# Gripping a DUF433 domain: a position-by-position design review

The target was a bacterial DUF433 domain-containing protein, and the binder was a 92-residue minibinder.

Target sequence: MRDNELLRRVEVNPRVMLGKPVVRGTRIPVEQILRKLAQNIAPDEIIADFPQLVLDDVRAALEYAARLAGHFVVLSESGVRIRPLR

Starting binder sequence: SLPAKEELHRKIIEFLEDLRDLLKENGASKKAIRKIEKILEDAKGMTASELVEQLYYIEFDTFSAIDGQLPKDKYEQVADRWSDIVVDYLSQ

A model of the two together, with the target as the first chain:
């Protein structure tokens, strides 16, 4: 799956999780997925804990973090958009 | 404001109490019910300011606990009520 397609799995909605980035259609924050990965919890264990997720949702959380670490990220209704920091 | 925070605290407690009862009425798992009961008891022990600081985690833990535990129409009602409570607070 191309990087832009993965980012479409991330959603920002002010009515959900205080507007924090979540996996689209869920209330599972990208942050929580990233923290579990940082704790060396494997993606299949994460999915066992959150059965609404699929592997590409975990990959989307990583792609979101990679884009943020490299650039300024701009979220829109159609997904995550990346803008260089000036 | 402290009065707005105290109103939010009261509304969140009422929401969690109603959610616990709804889970019982709809045959949710004992595990889901125990999770909501723990979230409720922890929230009762918080000051209003502490609850506001914990709102992200309360939402995450609550909706994680009830995933797959309610009929679709009941789940949607719960989610809408939660969102209305929080958005009304944040709009002040």
């Amino acid at each position: 799956m191309r990087d832009n397609e993965l980012l479409r799995r991330v959603e920002v909605n002010p009515r959900v999780m205080l507007g924090k980035p979540v996996v689209r259609g869920t209330r599972i924050p990208v942050e929580q997925i990233l923290r579990k990965l940082a704790q060396n919890i494997a993606p299949d264990e994460i999915i066992a804990d959150f059965p609404q997720l699929v592997l590409d949702d975990v990959r989307a959380a990583l792609e979101y973090a990679a884009r943020l670490a490299g650039h300024f990220v701009v979220l829109s209704e159609s997904g995550v958009r990346i803008r260089p920091l000036r | 404001s402290l009065p707005a925070k105290e109103e939010l605290h009261r509304k969140i407690i009422e929401f969690l109490e109603d959610l616990r009862d709804l889970l019982k009425e709809n045959g949710a798992s004992k595990k889901a019910i125990r999770k909501i009961e723990k979230i409720l008891e922890d929230a009762k022990g918080m000051t209003a300011s502490e609850l506001v600081e914990q709102l992200y985690y309360i939402e995450f833990d609550t909706f994680s606990a009830i995933d797959g535990q309610l009929p679709k129409d009941k789940y949607e009602q719960v989610a809408d009520r939660w969102s209305d409570i929080v958005v009304d607070y944040l709009s002040q």

Nothing here was measured at the bench: the structures and every effect on binding are computer predictions.

The site on the target combined a mostly loop-borne stretch (Arg15, Val16, Met17, Leu18, Lys20, Arg27, Ile28, Pro29) with Glu31 and Gln32 on a helix and a second patch around Asp49, Phe50, Pro51 and Gln52. The starting binder met it mainly with its third and fourth helices. On helix 3, binder Tyr56 lay against target Met17, Lys20 and Pro29 and hydrogen-bonded to Glu31 and Gln32. Binder Glu59 touched Met17, hydrogen-bonded to its backbone and formed a salt bridge with Arg27. Binder Phe60 covered Met17, Pro29, Gln32 and Phe50, while Phe63 rested on Arg27. On helix 4, binder Ser83 hydrogen-bonded to Arg27 and to the backbone of Arg15, Asp84 formed a salt bridge with Arg15, and Val87 lay against that same arginine.

Each design below started from the running best, which changed only when a design was predicted to bind better.

## L55M, S83W and V87L

This design joined L55M on helix 3 with S83W and V87L on helix 4, and was predicted to bind far worse than the starting binder, which remained the running best. Leu55 had made only slight contact with target Leu18, but Ser83 and Val87 both worked on Arg15. The prediction no longer settled on a clear binding pose. Bulky tryptophan may have fitted poorly where a small, polar serine had hydrogen-bonded, though the three changes cannot be separated.

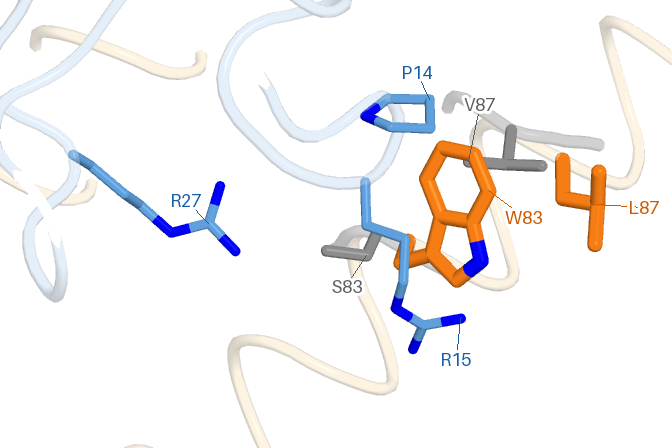
S83W and V87L near target Pro14, Arg15 and Arg27, with the old side chains in gray, the new ones in orange and the target's residues in blue. These views use one predicted model apiece and draw its polar contacts as dashes; the discussion ignores those that don't recur across predictions.

## E59I

The single replacement E59I, on helix 3, was predicted to bind far worse, so Glu59 was kept. That glutamate had paired with target Arg27, hydrogen-bonded to the backbone of Met17 and touched the rest of that residue. With isoleucine, no reliable pose emerged. The likely reason is that a greasy side chain can neither pair with arginine's charge nor form the hydrogen bond.

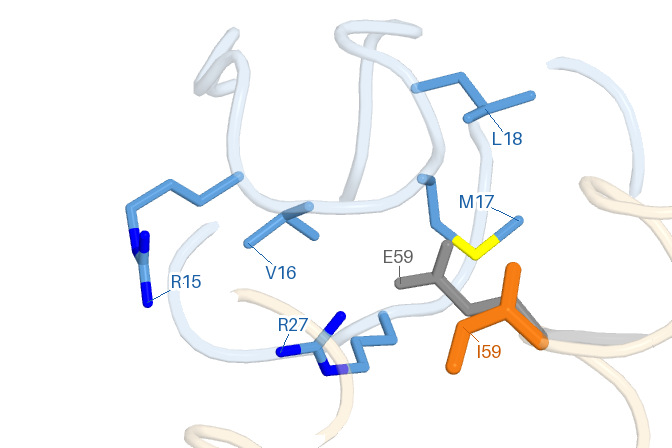
E59I laid onto the earlier design's pose, beside target Arg15, Val16, Met17, Leu18 and Arg27.

## L55V, F63E and D84E

With L55V and F63E on helix 3 and D84E on helix 4, the design was predicted to bind far worse, and none of the three was carried forward. Leu55 had grazed target Leu18, Phe63 had lain on Arg27 and Asp84 had formed a salt bridge with Arg15. Afterwards the binder had no trustworthy placement. Two of the new residues were acids at positions that had met arginines, so charge alone does not explain the loss, and the responsible replacement is unknown.

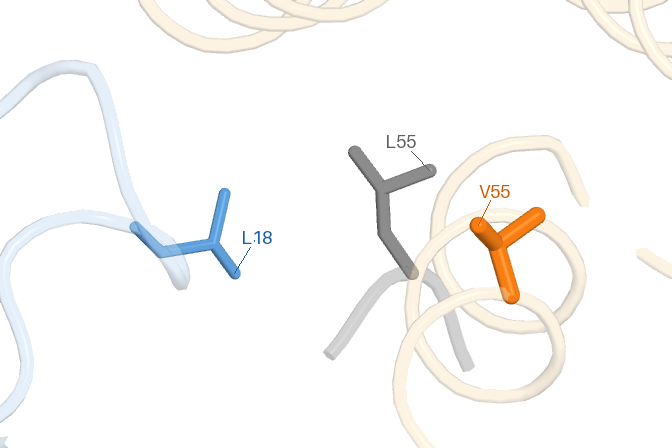
L55V laid onto the earlier design's pose, beside target Leu18.

## E59K, F63M and V87P

E59K, F63M and V87P were made together, and the design was predicted to bind far worse than the running best, which stood unchanged. Glu59 and Phe63 had both met target Arg27, and Val87 had covered Arg15. The new combination gave no dependable pose. Lysine at 59 would put a positive charge where a negative one had paired with arginine, a plausible contributor that this design does not isolate.

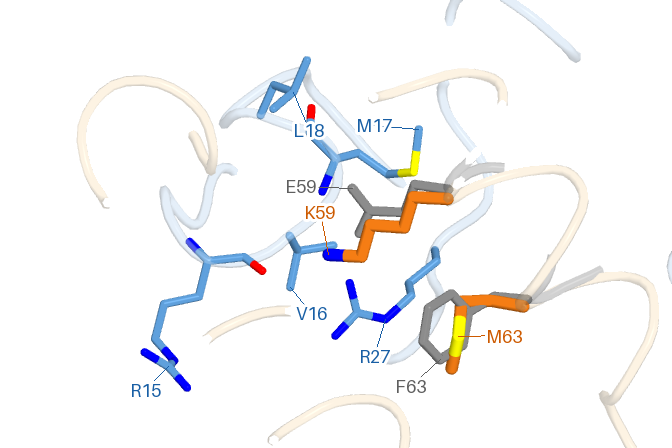
E59K and F63M laid onto the earlier design's pose, near target Arg15, Val16, Met17, Leu18 and Arg27.

## S49E

S49E, on helix 3, was predicted to bind better and became the running best. Neither the old serine nor the new glutamate held a steady contact with the target, so the contacts do not explain the gain.

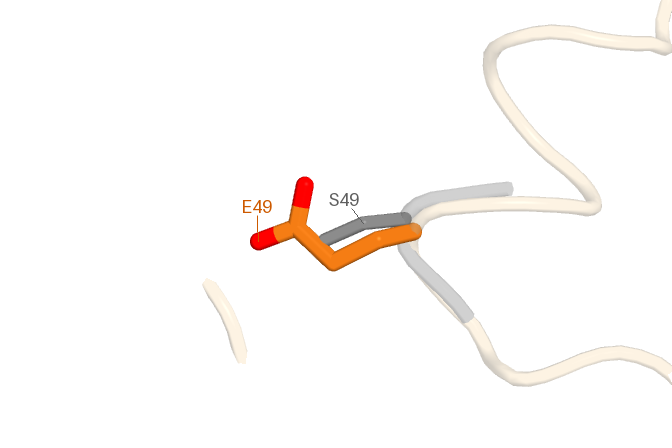
S49E on helix 3 of the binder, with no target residue close enough to be drawn.

## Y56F, D67L and S83K

This design carried Y56F on helix 3, D67L in the loop that follows and S83K on helix 4. It was predicted to bind far worse, leaving the S49E design as the running best. Tyr56 had combined contact with target Met17, Lys20 and Pro29 with hydrogen bonds to Glu31 and Gln32; Asp67 had only brushed Gln52; Ser83 had hydrogen-bonded at Arg15 and Arg27. No convincing pose remained. Phenylalanine lacks tyrosine's hydroxyl, and lysine adds positive charge beside two arginines, so both are suspects, but neither was tested alone.

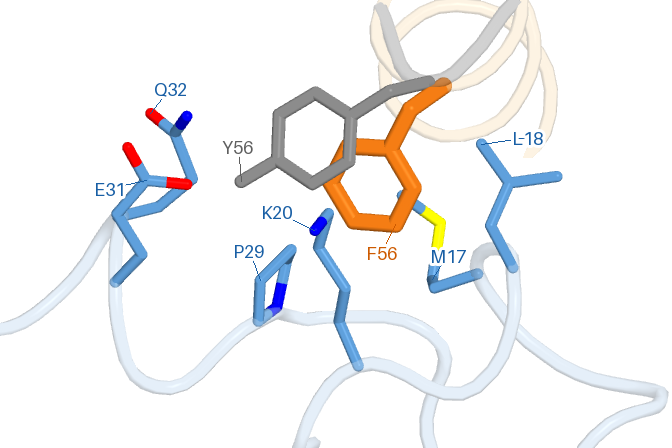
Y56F laid onto the earlier design's pose, beside target Met17, Leu18, Lys20, Pro29, Glu31 and Gln32.

## Y56R, E59D and D67Y

Here Y56R and E59D on helix 3 were joined by D67Y in the loop, and binding was again predicted to be far worse; the running best did not move. Tyr56 and Glu59 had together engaged target Met17, Lys20, Arg27, Pro29, Glu31 and Gln32, whereas Asp67 had little contact with Gln52. The new set had no well-defined pose. Arginine lacks the aromatic ring, and aspartate, though still acidic, is shorter than glutamate. Either loss may matter, but the design does not say which did.

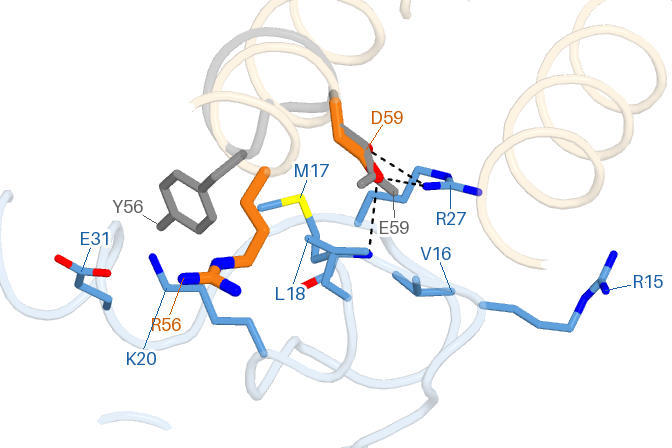
Y56R and E59D near target Arg15, Val16, Met17, Leu18, Lys20, Arg27 and Glu31.

## F60I

One replacement, F60I on helix 3, was predicted to bind far worse and was not kept. Isoleucine still touched target Met17, Pro29, Gln32 and Phe50, just as phenylalanine had. Elsewhere, binder Tyr56 gained contact with Gln32 and Glu59 with Arg27, while Val87 lost its contact with Arg15. These modest shifts do not clearly account for so large a predicted drop, and the cause stays open.

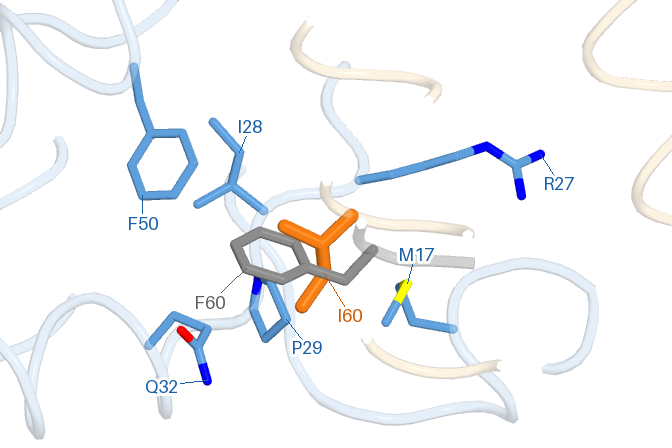
F60I beside target Met17, Arg27, Ile28, Pro29, Gln32 and Phe50.

## S64Q

S64Q, on helix 3, was predicted to bind about as well as the running best, and it was not carried forward. Ser64 had only grazed target Phe50, whereas glutamine lay against Phe50 and hydrogen-bonded to Gln52. A longer polar side chain suits a polar partner such as Gln52, yet the extra contacts brought no clear predicted gain by themselves.

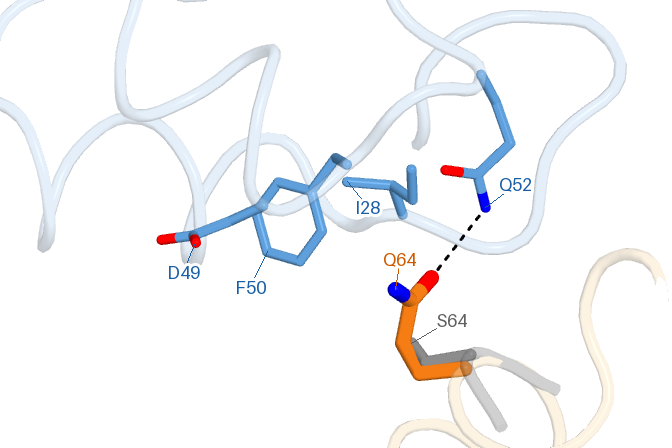
S64Q beside target Ile28, Asp49, Phe50 and Gln52.

## S64Q, D67A and W82F

S64Q appeared again, now with D67A in the loop and W82F on helix 4. The design was predicted to bind better than the S49E binder, and all three replacements were carried forward. Gln64 again lay against target Phe50, although its hydrogen bond to Gln52 was not seen this time. Position 67 still only brushed Gln52, and position 82 only brushed Arg27. Since S64Q alone had made little difference, the gain probably needed D67A, W82F or the combination; the contacts do not show which.

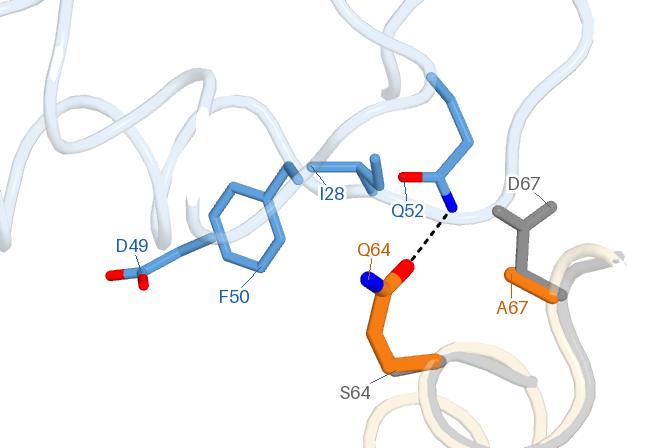
S64Q and D67A near target Ile28, Asp49, Phe50 and Gln52.

## F60L

F60L was predicted to bind about as well as the running best, which kept its phenylalanine. Leucine held on to target Pro29 and Gln32 but gave up the contacts with Met17 and Phe50. Another greasy side chain seems tolerable here, but the contacts do not explain why leucine fared so differently from isoleucine.

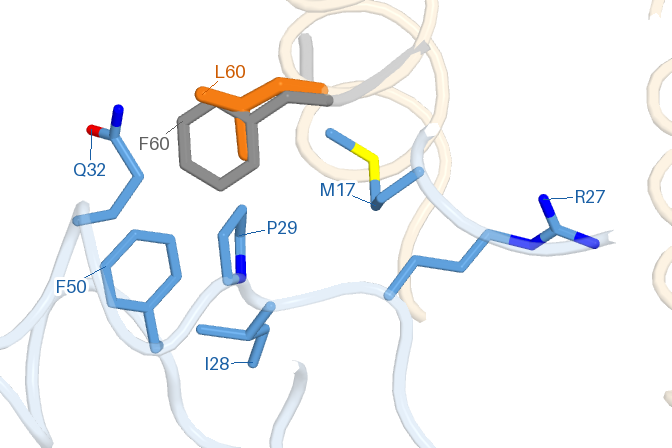
F60L beside target Met17, Arg27, Ile28, Pro29, Gln32 and Phe50.

## E59W, A67F and D80E

E59W on helix 3, A67F in the loop and D80E on helix 4 were together predicted to bind far worse, and the running best was retained. Glu59 had supplied the salt bridge to target Arg27 and the hydrogen bond to the Met17 backbone; Ala67 and Asp80 had made only slight contact, with Gln52 and Arg15 respectively. The pose was no longer reliable. Losing the negative charge at 59 is a likely contributor, in keeping with E59I, but this design does not isolate it.

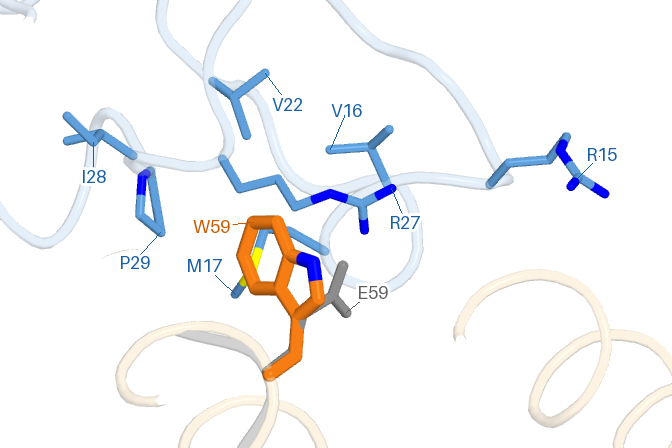
E59W laid onto the earlier design's pose, near target Arg15, Val16, Met17, Val22, Arg27, Ile28 and Pro29.

## E6K

E6K, on helix 1, was predicted to make essentially no difference, and Glu6 was retained. Neither side chain held a steady contact with the target, which probably explains why even a reversal of charge mattered little.

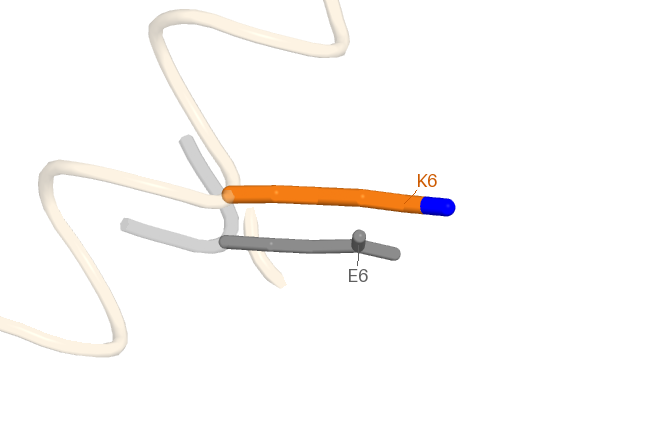
E6K on helix 1 of the binder, with no target residue close enough to be drawn.

## Y56G

Y56G, a single replacement on helix 3, was predicted to bind far worse, and the tyrosine stayed. Tyr56 had spanned target Met17, Lys20 and Pro29 and hydrogen-bonded to Glu31 and Gln32. Glycine has no side chain to do any of this, which probably explains why no sound pose was found.

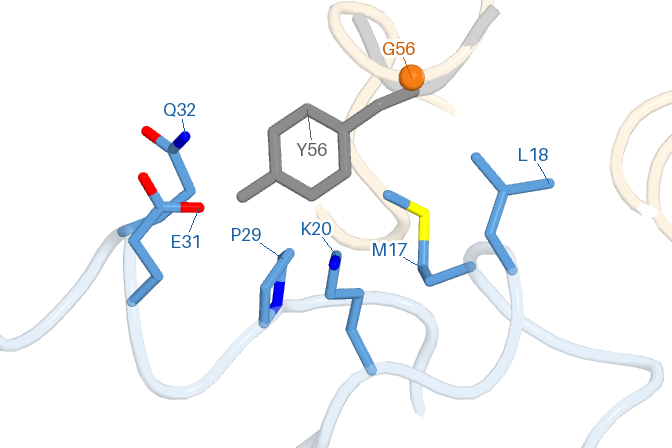
Y56G laid onto the earlier design's pose, beside target Met17, Leu18, Lys20, Pro29, Glu31 and Gln32.

## A67W

A67W, in the loop after helix 3, was predicted to bind better and became the running best. Alanine had scarcely reached target Gln52, whereas tryptophan lay firmly against it. The gain probably reflects the much larger surface that tryptophan offers.

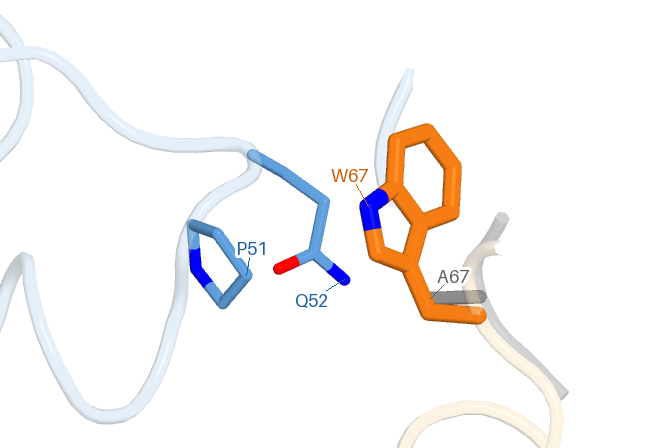
A67W beside target Pro51 and Gln52.

## Q64I

Q64I, on helix 3, was predicted to bind far worse, so Gln64 remained. In the running best, that glutamine touched target Ile28 and Phe50 and hydrogen-bonded to Gln52. With isoleucine, no secure pose was found. Loss of polarity is a reasonable explanation, since both glutamine and the original serine are polar.

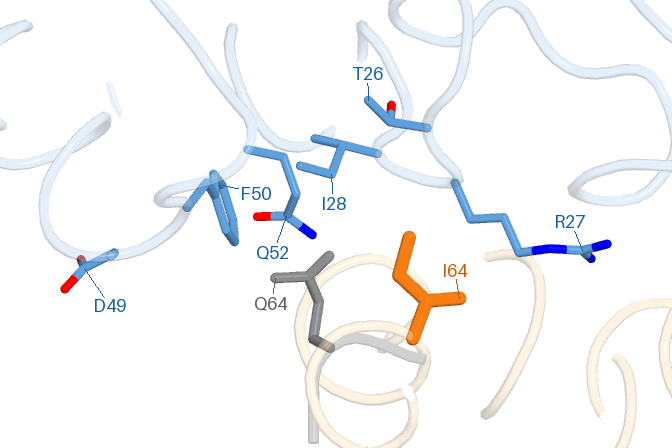
Q64I laid onto the earlier design's pose, near target Thr26, Arg27, Ile28, Asp49, Phe50 and Gln52.

## L55Y, Y56L and W67Y

This design combined L55Y and Y56L, neighbors on helix 3, with W67Y in the loop. It was predicted to bind far worse, and the running best was unchanged. Leu55 had rested on target Leu18, Tyr56 had made its mixed set of contacts around Met17, Lys20, Pro29, Glu31 and Gln32, and Trp67 had covered Gln52. The prediction gave no firm pose. Leucine at 56 cannot form the tyrosine's hydrogen bonds, which may have weighed heavily, but the three effects cannot be divided.

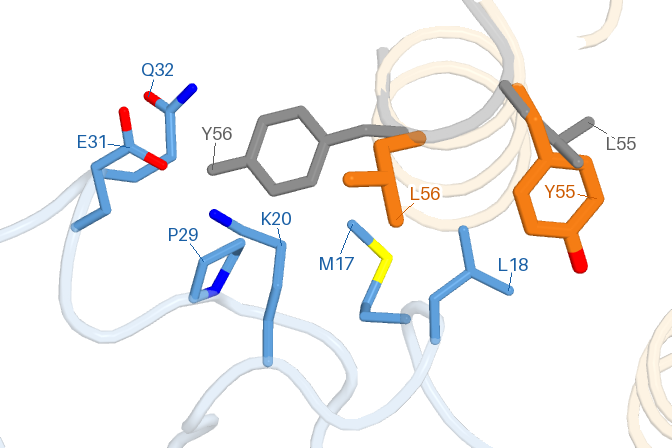
Y56L and L55Y near target Met17, Leu18, Lys20, Pro29, Glu31 and Gln32.

## The overall best design

The best design overall was the one completed by A67W. Relative to the starting binder it carried S49E, S64Q, D67W and W82F, and it was predicted to bind far better, with a confidently modelled interface.

Final binder sequence: SLPAKEELHRKIIEFLEDLRDLLKENGASKKAIRKIEKILEDAKGMTAEELVEQLYYIEFDTFQAIWGQLPKDKYEQVADRFSDIVVDYLSQ

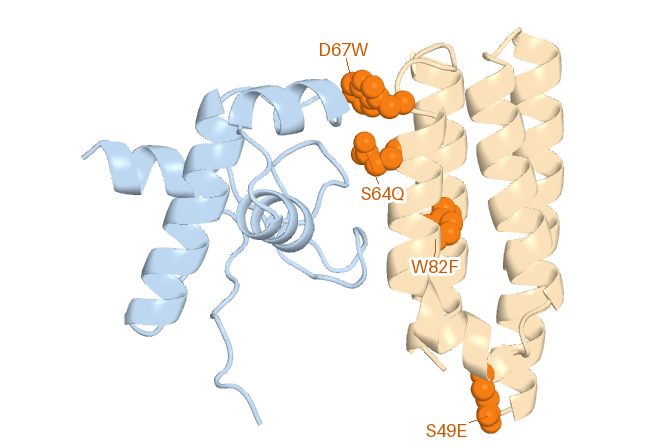
The whole final complex, with the target in pale blue, the binder in pale orange and the side chains that differ from the start as orange spheres.

## What this target wants from a binder

The predictions favor a binder whose third helix carries most of the interface. Position 56 wants tyrosine, which covers target Met17, Lys20 and Pro29 and also hydrogen-bonds to Glu31 and Gln32. Glycine alone was predicted to be far worse; phenylalanine, arginine and leucine appeared only in combinations that were too. Position 59 wants glutamate, to pair with Arg27 and hydrogen-bond to the Met17 backbone. Isoleucine alone was predicted to be far worse, as were the combinations containing lysine, tryptophan or even aspartate.

Position 60 wants a greasy side chain, with phenylalanine and leucine predicted to be near equals and isoleucine best avoided. At position 64, glutamine suits the patch formed by Ile28, Phe50 and Gln52; serine was workable in the predictions, but isoleucine was not. At position 67, tryptophan was favored over alanine for covering Gln52. Leucine, phenylalanine and tyrosine there were tried only alongside other changes, so they remain unjudged.

On helix 4, the predictions give reason to keep Ser83, Asp84 and Val87 around Arg15, with Ser83 also reaching Arg27. Every design that altered them was predicted to bind far worse, but always with several replacements at once, so the need for each is less certain. The same caution applies to Leu55 and Phe63 on helix 3.

Broadly, the predictions favor keeping the acidic and polar partners of the target's arginines, covering Gln52 with a large aromatic, and preserving the polar contacts at positions 56, 59 and 64. The predicted gain from S49E, which touches nothing on the target, is worth keeping but offers no contact-based rule to copy.